Engineer: The site on this Phytophthora RxLR effector protein is mostly helical, and it mixes greasy side chains with tyrosines, polar groups and lysines. A binder has to cover the former while satisfying the latter. Ours is a minibinder of 84 residues.

Target: MYKRENPNIPTKSVIDTLMTYYSNEALSQVIKNVKKTAVTKTKPTYYENALLDKWAASGKAPAYAVNMLGTSKADQKRLMSIYLEKIKSTASD

Starting binder: HLSEREKMKLAIAREAIDLAMDIIEAGGGSPYLRNLAKPMVLAVLKALFVPPGKPLTDEELEAIKRLIRENDPEAYERLERILQ

Predicted starting complex, target first:
């Protein structure tokens, strides 16, 4: 099930490269537009997750992430749930 | 025969080309999204094929296009449409 080459490896490389060159705002706009029109959600979800990981590691508030990437109220609820889990896994107690 | 490193670079290039086409299609002809997509694909190609700190010259871009054309004609056709 695992250790097979994941088709997401090229996708990770692309988003990692773009995060080096482009602002959170520019990338968020791109991802939001692609999410609206993508035939499948796998690639937009991967790009989204990469930004959320970056923001959790740098301490961005949940409202920041939800407002940057949410395309609907339902999408914002989904993003809040995901991001709170990422914050919990990076927070020390 | 291509090395594993070269195969991976071509797969990453194809992914960036596909993303740029998705951006352009999402924009429905919007110049803003096309003007965003083109530099994004070029930034990825530069990162893959050009040493750090060096610019992507026209000569290097043409060499990259040839490599893509020879190994992935579909990606090449899409890249040409993006760069128009």
């Amino acid at each position: 099930m695992y250790k097979r080459e994941n088709p997401n490896i090229p996708t990770k490389s692309v988003i990692d490269t773009l995060m080096t060159y482009y602002s959170n705002e520019a990338l968020s706009q791109v991802i939001k537009n692609v999410k609206k029109t993508a035939v499948t959600k796998t690639k937009p979800t991967y790009y989204e997750n990469a930004l959320l990981d970056k923001w959790a590691a740098s301490g961005k508030a949940p409202a920041y992430a939800v407002n940057m990437l949410g395309t609907s109220k339902a999408d914002q609820k989904r993003l809040m749930s995901i991001y709170l889990e990422k914050i919990k896994s990076t927070a020390s107690d | 025969h291509l090395s594993e490193r070269e195969k991976m670079k071509l797969a990453i290039a194809r992914e960036a080309i596909d993303l740029a086409m998705d951006i352009i299609e999402a924009g429905g002809g919007s110049p803003y999204l096309r003007n965003l997509a083109k530099p994004m694909v070029l930034a990825v190609l530069k990162a893959l094929f050009v040493p750090p700190g060096k610019p992507l010259t026209d000569e290097e871009l043409e060499a990259i296009k040839r490599l893509i054309r020879e190994n992935d004609p579909e990606a090449y056709e899409r890249l040409e449409r993006i760069l128009q």

Analyst: Every structure and outcome here is computed rather than measured. At the start, binder helix 1 runs past target Pro10, Val14, Tyr47 and Val34, while helix 2 lies against target Leu18, Tyr21 and Tyr22. Each step changes the best binder so far, the baseline, and is compared with it.

Engineer: Binder Val50 sits in a loop with no lasting target contact. Does V50I reduce predicted affinity?

Analyst: No, it leaves it about as is. Isoleucine makes no lasting contact either, which probably explains why. The starting design remains the baseline.

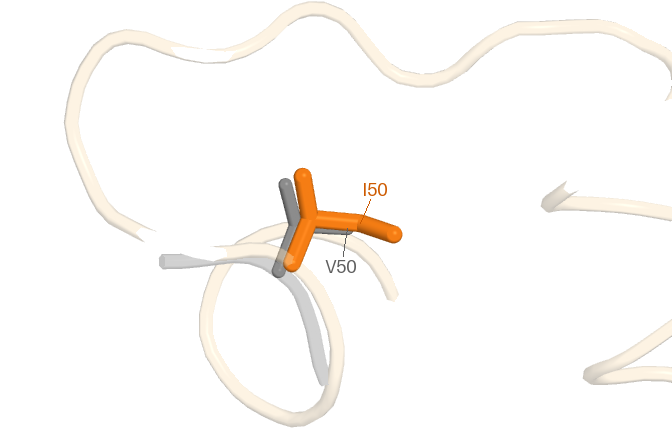
V50I, with the old side chain gray and the new one orange; target residues, blue in close-ups, are too distant to appear here. The close-ups each come from a single predicted structure, whose polar contacts are dashed; some don't hold up in repeat predictions, and the text doesn't count them.

Engineer: Binder Pro39, in helix 2, makes a backbone hydrogen bond to target Tyr22. Does P39E bind less or more avidly?

Analyst: More avidly, by prediction, and it becomes the baseline. The backbone bond stays, and binder Leu36 now rests against target Tyr22. Glutamate may help this stretch of helix settle beside the ring.

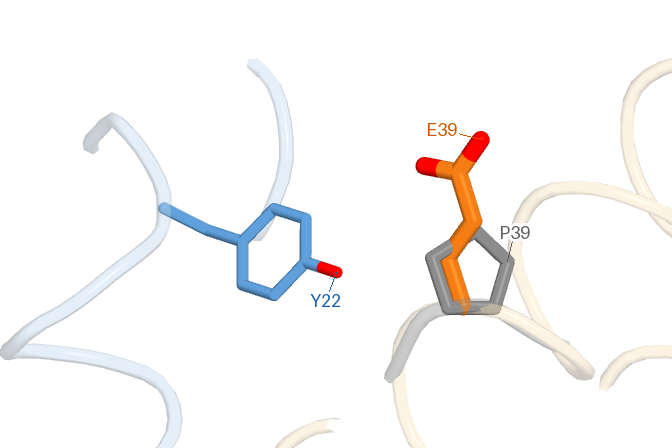
P39E beside target Tyr22.

Engineer: Binder Glu15 touches target Pro10, hydrogen-bonds to Thr11 and forms a salt bridge with Lys43. Binder Ala26 meets target Asn33 and Thr37, and binder Ala47 grazes target Thr17. Does E15M/A26E/A47S bind more tightly?

Analyst: No; predicted binding is far weaker, with no reliable placement on the target. Losing the polar bonds of binder Glu15 is a plausible cause, but the three changes cannot be separated.

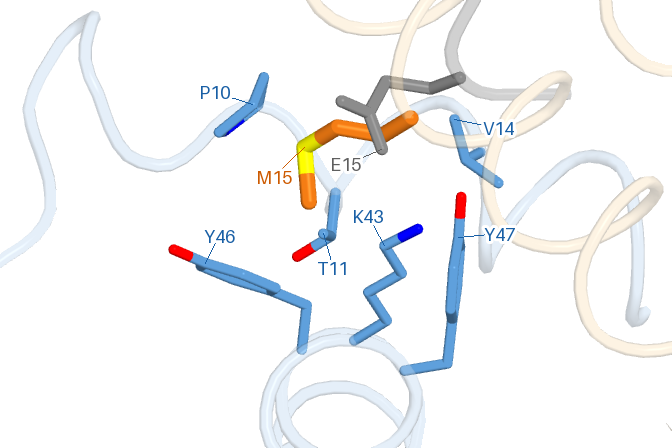
E15M among target Pro10, Thr11, Lys43 and Tyr47.

Engineer: Binder Leu33, in helix 2, brushes target Asn33, while binder Val50 and Leu67, the latter in helix 3, have no stable target contact. Is L33Y/V50I/L67Y an upgrade or a downgrade?

Analyst: A large predicted upgrade, and all three join P39E in the baseline. Binder Tyr33 hydrogen-bonds to target Asn33, which a leucine side chain cannot do. The pose shifts: binder Glu15, Asp18 and Asp22 gain packing against target Tyr47, Lys41 and Thr40 respectively, while the salt bridges to target Lys43 go. The new hydrogen bond may contribute, though this step isolates no single change.

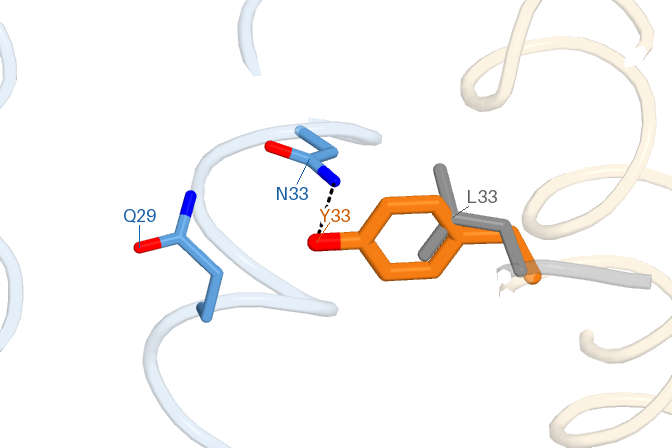
L33Y with target Gln29 and Asn33.

Engineer: Binder Tyr33 has that bond, binder Ala11 skims target Pro10, and binder Arg34 has no steady partner on the target. After A11K/Y33M/R34K, does binding go down?

Analyst: Yes, predicted binding drops sharply. Binder Met33 only grazes target Asn33, and neither lysine adds a contact. The binder shifts, and its Glu15 loses target Tyr47. The missing hydroxyl may be responsible, although the lysines could contribute.

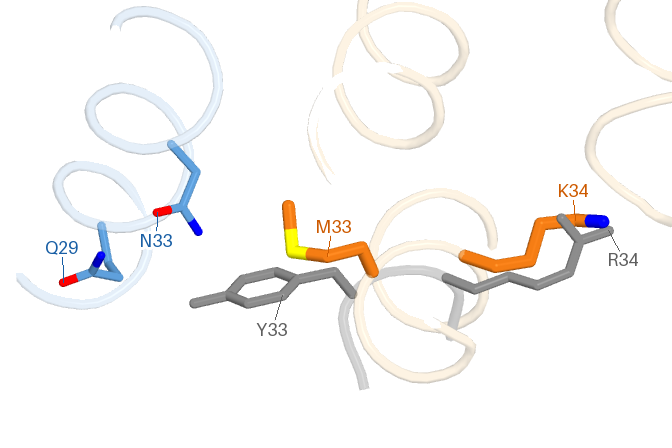
Y33M/R34K near target Gln29 and Asn33.

Engineer: Binder Met21 lies against target Lys41, binder Leu36 against target Tyr22, and binder Met40 against target Leu18 and Tyr22. Does M21V/L36I/M40V weaken binding?

Analyst: Yes, greatly, in the prediction. Binder Val21 loses contact, Ile36 merely brushes target Val30, and binder Val40 keeps only target Leu18. These beta-branched replacements probably lack the reach or shape of the originals, and they also suit helices less well.

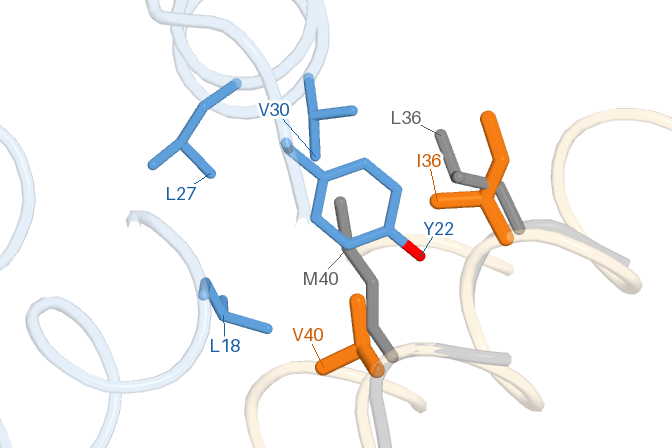
L36I/M40V with target Leu18, Tyr22, Leu27 and Val30.

Engineer: Y33D alone replaces the binder tyrosine bonded to target Asn33. Does it reduce affinity?

Analyst: Yes, it reduces predicted affinity a great deal. Binder Asp33 makes no stable contact, and in the shifted pose binder Asp18 and Asp22 let go of target Lys41. Polarity alone seems insufficient, and the position may need tyrosine's length and ring.

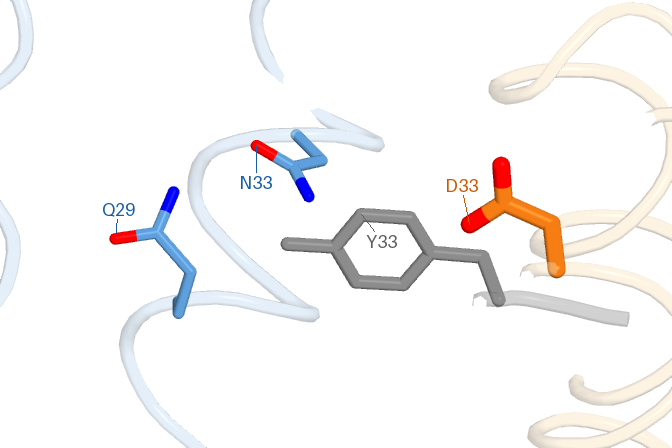
Y33D near target Gln29 and Asn33.

Engineer: Binder Ala26, in helix 1, now nestles against target Asn33 and Val34. Does A26L bind less or more avidly?

Analyst: Far less avidly, by prediction, and no trustworthy pose emerges. The helix probably approaches the target too closely here to make room for leucine.

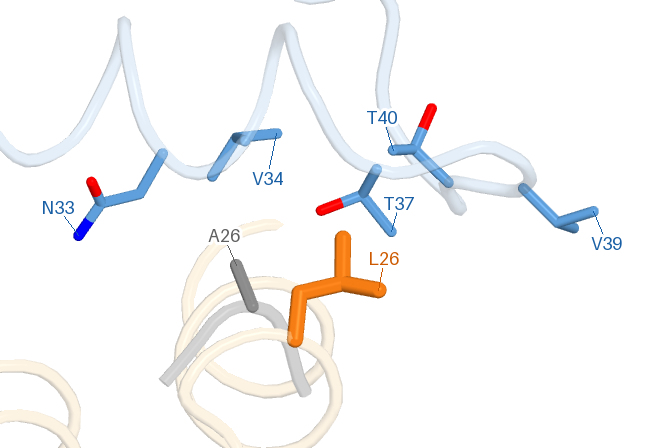
A26L laid onto the earlier design's pose, with target Asn33, Val34 and Thr37.

Engineer: Binder Met21 touches target Lys41, binder Glu39 hydrogen-bonds to target Tyr22, and binder Tyr67 has no regular target contact. Does M21A/E39R/Y67L bind more tightly?

Analyst: No; computed binding is much weaker, and the placement is too uncertain to read contacts from. Lost packing or the charge reversal could explain it, and an indirect role for binder Tyr67 remains possible.

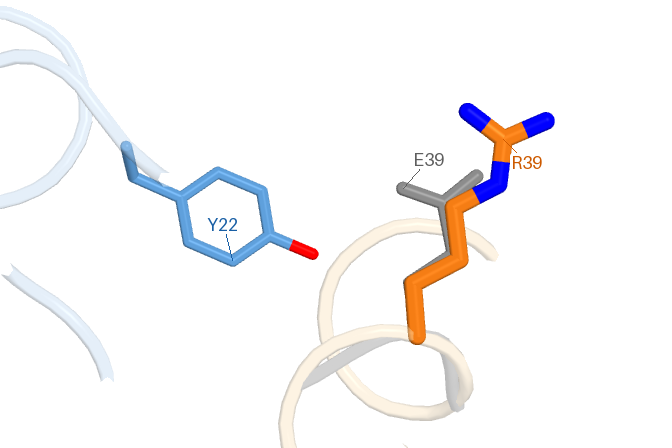
E39R beside target Tyr22.

Engineer: Binder Ala43, in helix 2, sits against target Tyr21. Is A43L an upgrade or a downgrade?

Analyst: A predicted downgrade. Leucine reaches both target Tyr21 and Tyr22, and contacts appear between the chains' N-terminal ends, but binder Asp22 loses its packing against target Lys41. Extra bulk here may disturb the fit elsewhere, so touching more residues need not help.

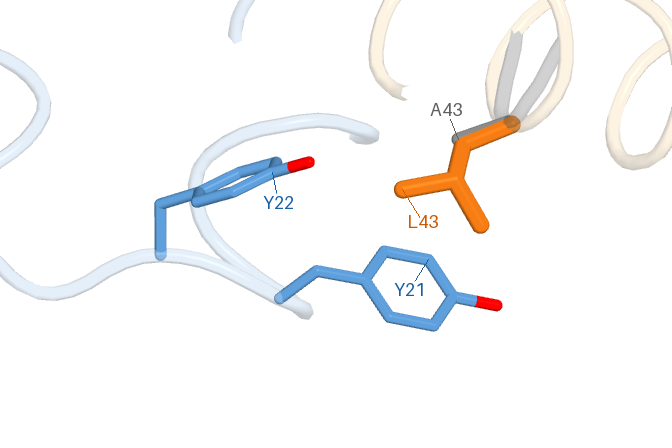
A43L with target Tyr21 and Tyr22, the old binder laid onto the new pose.

Engineer: E39R by itself replaces the binder glutamate bonded to target Tyr22. Does binding go down?

Analyst: Yes, modelled binding falls steeply. Arginine hardly meets target Tyr22, the binder moves, and its Glu15 loses the bond to target Tyr47. Glutamate can accept a hydrogen bond from a tyrosine hydroxyl, whereas arginine's side chain is a donor, which may be the mismatch.

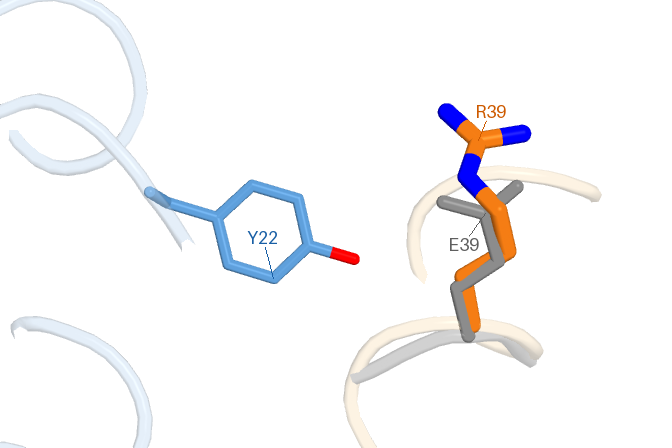
E39R and target Tyr22.

Engineer: In helix 1, binder Ala16 and Glu25 lightly touch target Val14 and Val39 respectively, and in helix 2 binder Tyr33 bonds to target Asn33. Does A16V/E25S/Y33R weaken binding?

Analyst: Yes, severely, according to the prediction, which finds no dependable arrangement. That fits the other replacements of binder Tyr33, but the helix 1 changes may share the blame.

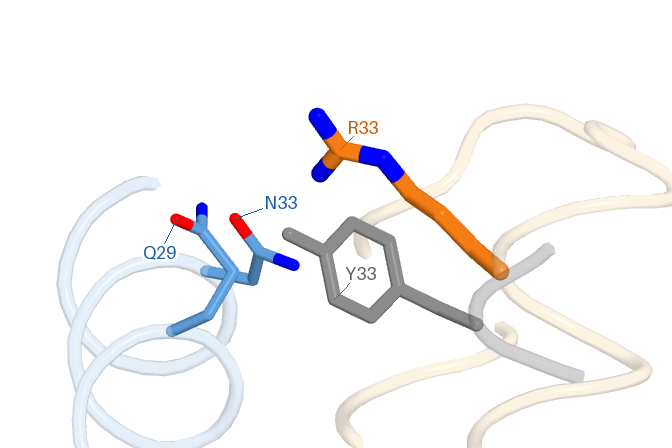
Y33R near target Gln29 and Asn33.

Engineer: Binder Ala11 grazes target Pro10, and binder Ala26 meets target Asn33 and Val34. Binder Arg78, in helix 4, touches target Lys41 despite their like charges. Does A11M/A26S/R78D reduce affinity?

Analyst: Yes, it reduces predicted affinity. Binder Met11 rests on target Pro10 and binder Ser26 adds target Thr37, but binder Asp78 finds no steady partner. The pose shifts, and binder Glu15 loses packing against target Val14 and Tyr47. Those losses may outweigh the gains, though no one change can be blamed.

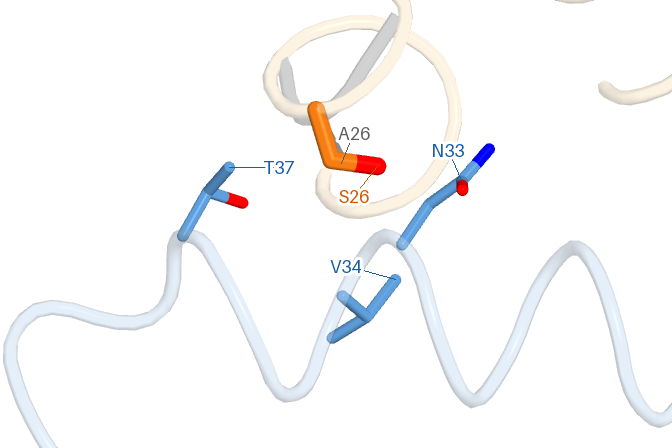
A26S with target Asn33, Val34 and Thr37.

Engineer: E39D keeps the charge of the binder glutamate that bonds to target Tyr22, on a shorter side chain. Does it bind less or more avidly?

Analyst: Much less avidly, as modelled. Aspartate scarcely reaches target Tyr22, and in the altered pose binder Asp22 loses its bond to the backbone of target Lys41. Reach apparently matters even when the charge is kept.

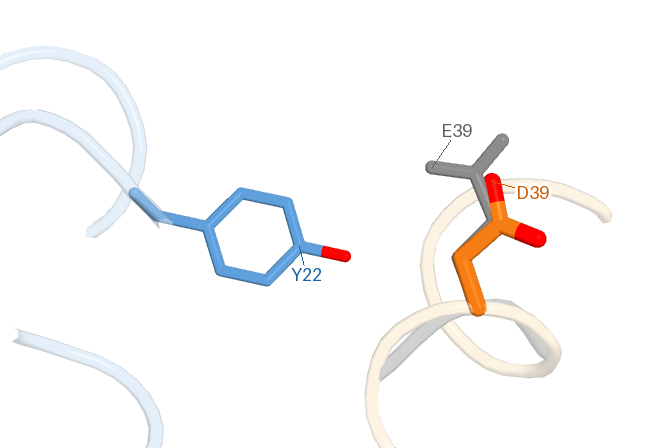
E39D beside target Tyr22.

Engineer: Binder Glu15 lies against target Pro10, Val14 and Tyr47, hydrogen-bonding to the last. Binder Leu36 and Glu39 both engage target Tyr22. Does E15M/L36I/E39Y bind more tightly?

Analyst: No; binding is expected to be far weaker, and the binder has no convincing position. Both contact helices lose a hydrogen-bonding carboxylate, a likely cost, but each change's share is unknown.

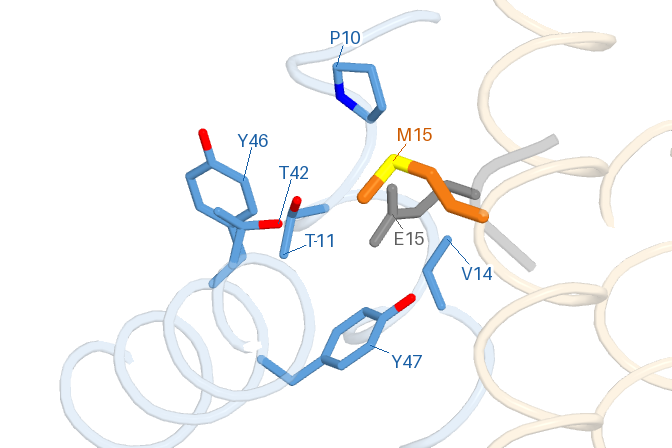
E15M among target Pro10, Val14 and Tyr47.

Engineer: E15I/M40F/R78V replaces that same binder Glu15, the methionine on target Leu18 and Tyr22, and the arginine beside target Lys41. An upgrade or a downgrade?

Analyst: A large computed downgrade, without a credible pose to explain it. Isoleucine's side chain cannot hydrogen-bond to target Tyr47, and rigid phenylalanine may fit poorly where methionine can bend, but neither effect is isolated.

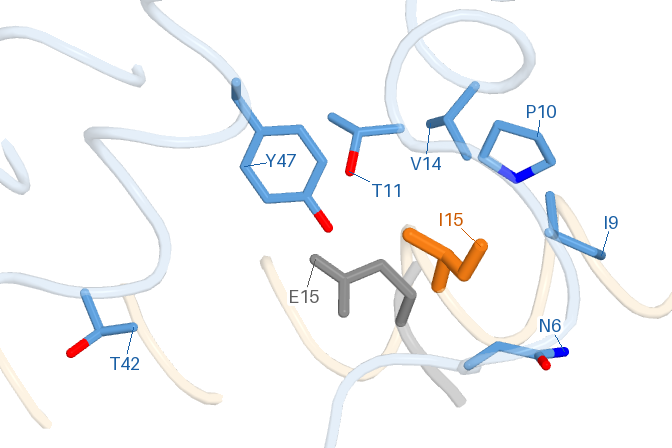
E15I among target Pro10, Thr11, Val14 and Tyr47.

Engineer: Binder Leu36 leans on target Tyr22 from helix 2. After L36M, does binding go down?

Analyst: Yes, predicted binding goes far down, and the complex is too uncertain to show new contacts. Both residues are hydrophobic, so leucine's particular branched shape probably matters against the ring.

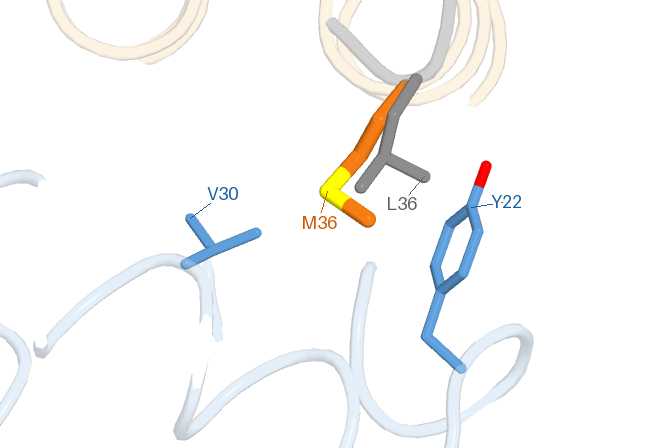
L36M laid onto the earlier design's pose, with target Tyr22 and Val30.

Engineer: E39K puts lysine where binder Glu39 bonds to target Tyr22. Does it weaken binding?

Analyst: Yes, the predicted loss is large. Lysine only skims target Tyr22, and binder Asp18 and Asp22 lose contacts along the target loop bearing Thr40 and Lys41. Like arginine, it offers length without an acceptor, which is probably the trouble.

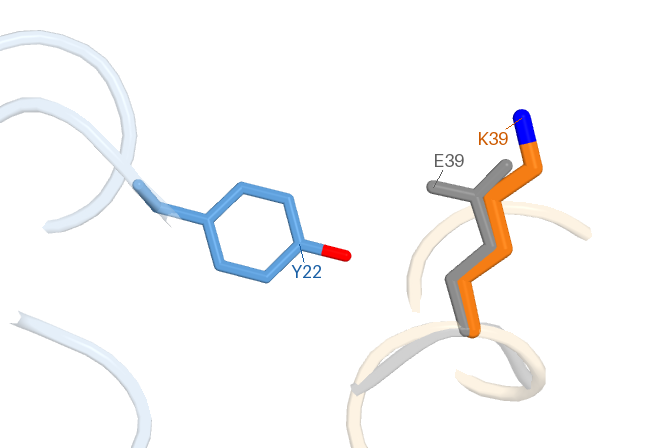
E39K beside target Tyr22.

Engineer: E39F swaps the same hydrogen-bonding glutamate for an aromatic ring. Does it reduce affinity?

Analyst: Yes, it greatly reduces predicted affinity. Phenylalanine lies against target Tyr21 and Tyr22, but the hydrogen bond is gone, the binder shifts, and contacts with target Thr40 and Lys41 are lost. Added packing apparently cannot replace that bond.

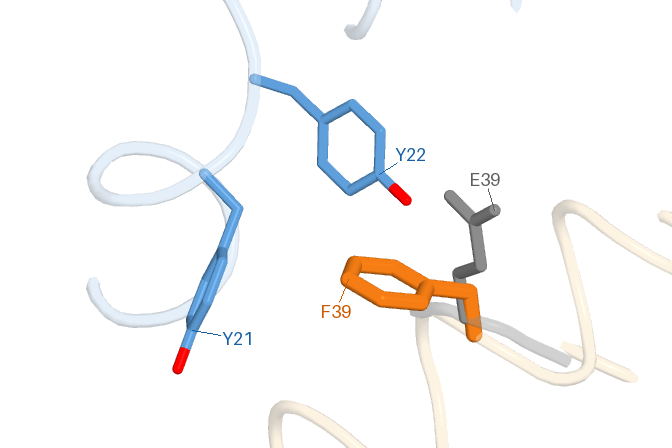
E39F with target Tyr21 and Tyr22.

Engineer: Which design is best overall?

Analyst: The one carrying L33Y/P39E/V50I/L67Y. It is predicted to bind far better than the start, with a confidently modelled interface.

Final binder: HLSEREKMKLAIAREAIDLAMDIIEAGGGSPYYRNLAKEMVLAVLKALFIPPGKPLTDEELEAIKRYIRENDPEAYERLERILQ

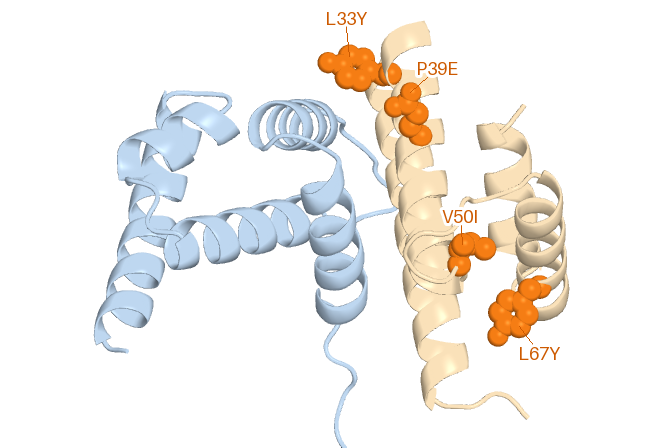
The whole final complex, target pale blue and binder pale orange, with side chains that differ from the start as orange spheres.

Engineer: What does this target want from a binder?

Analyst: The predictions favor two helices that combine close hydrophobic packing with well-placed hydrogen bonds. On helix 2, the clearest preferences are binder Glu39 for target Tyr22 and binder Tyr33 for target Asn33, each apparently supplying a polar group at a suitable distance. Binder Leu36 is favored against target Tyr22, while binder Met40 and Val44 cover target Leu18.

On helix 1, binder Glu15 bonds to target Tyr47, and binder Asp22 holds the target loop at Lys41 and Thr42. Many poorer variants lose contacts with that loop, even after distant changes. The case for binder Glu15, Met21 and Met40 rests on combined changes, and that for binder Asp22 and Val44 on contacts alone. Binder Ile50 and Tyr67 have no demonstrated role of their own.

The predictions favor keeping binder Ala26 and Ala43 small, since leucine fares worse at both. They disfavor aspartate at binder position 33, methionine at 36, and a shorter, positive or aromatic side chain at 39. At this site, matching charge or greasiness seems insufficient without matching length and shape.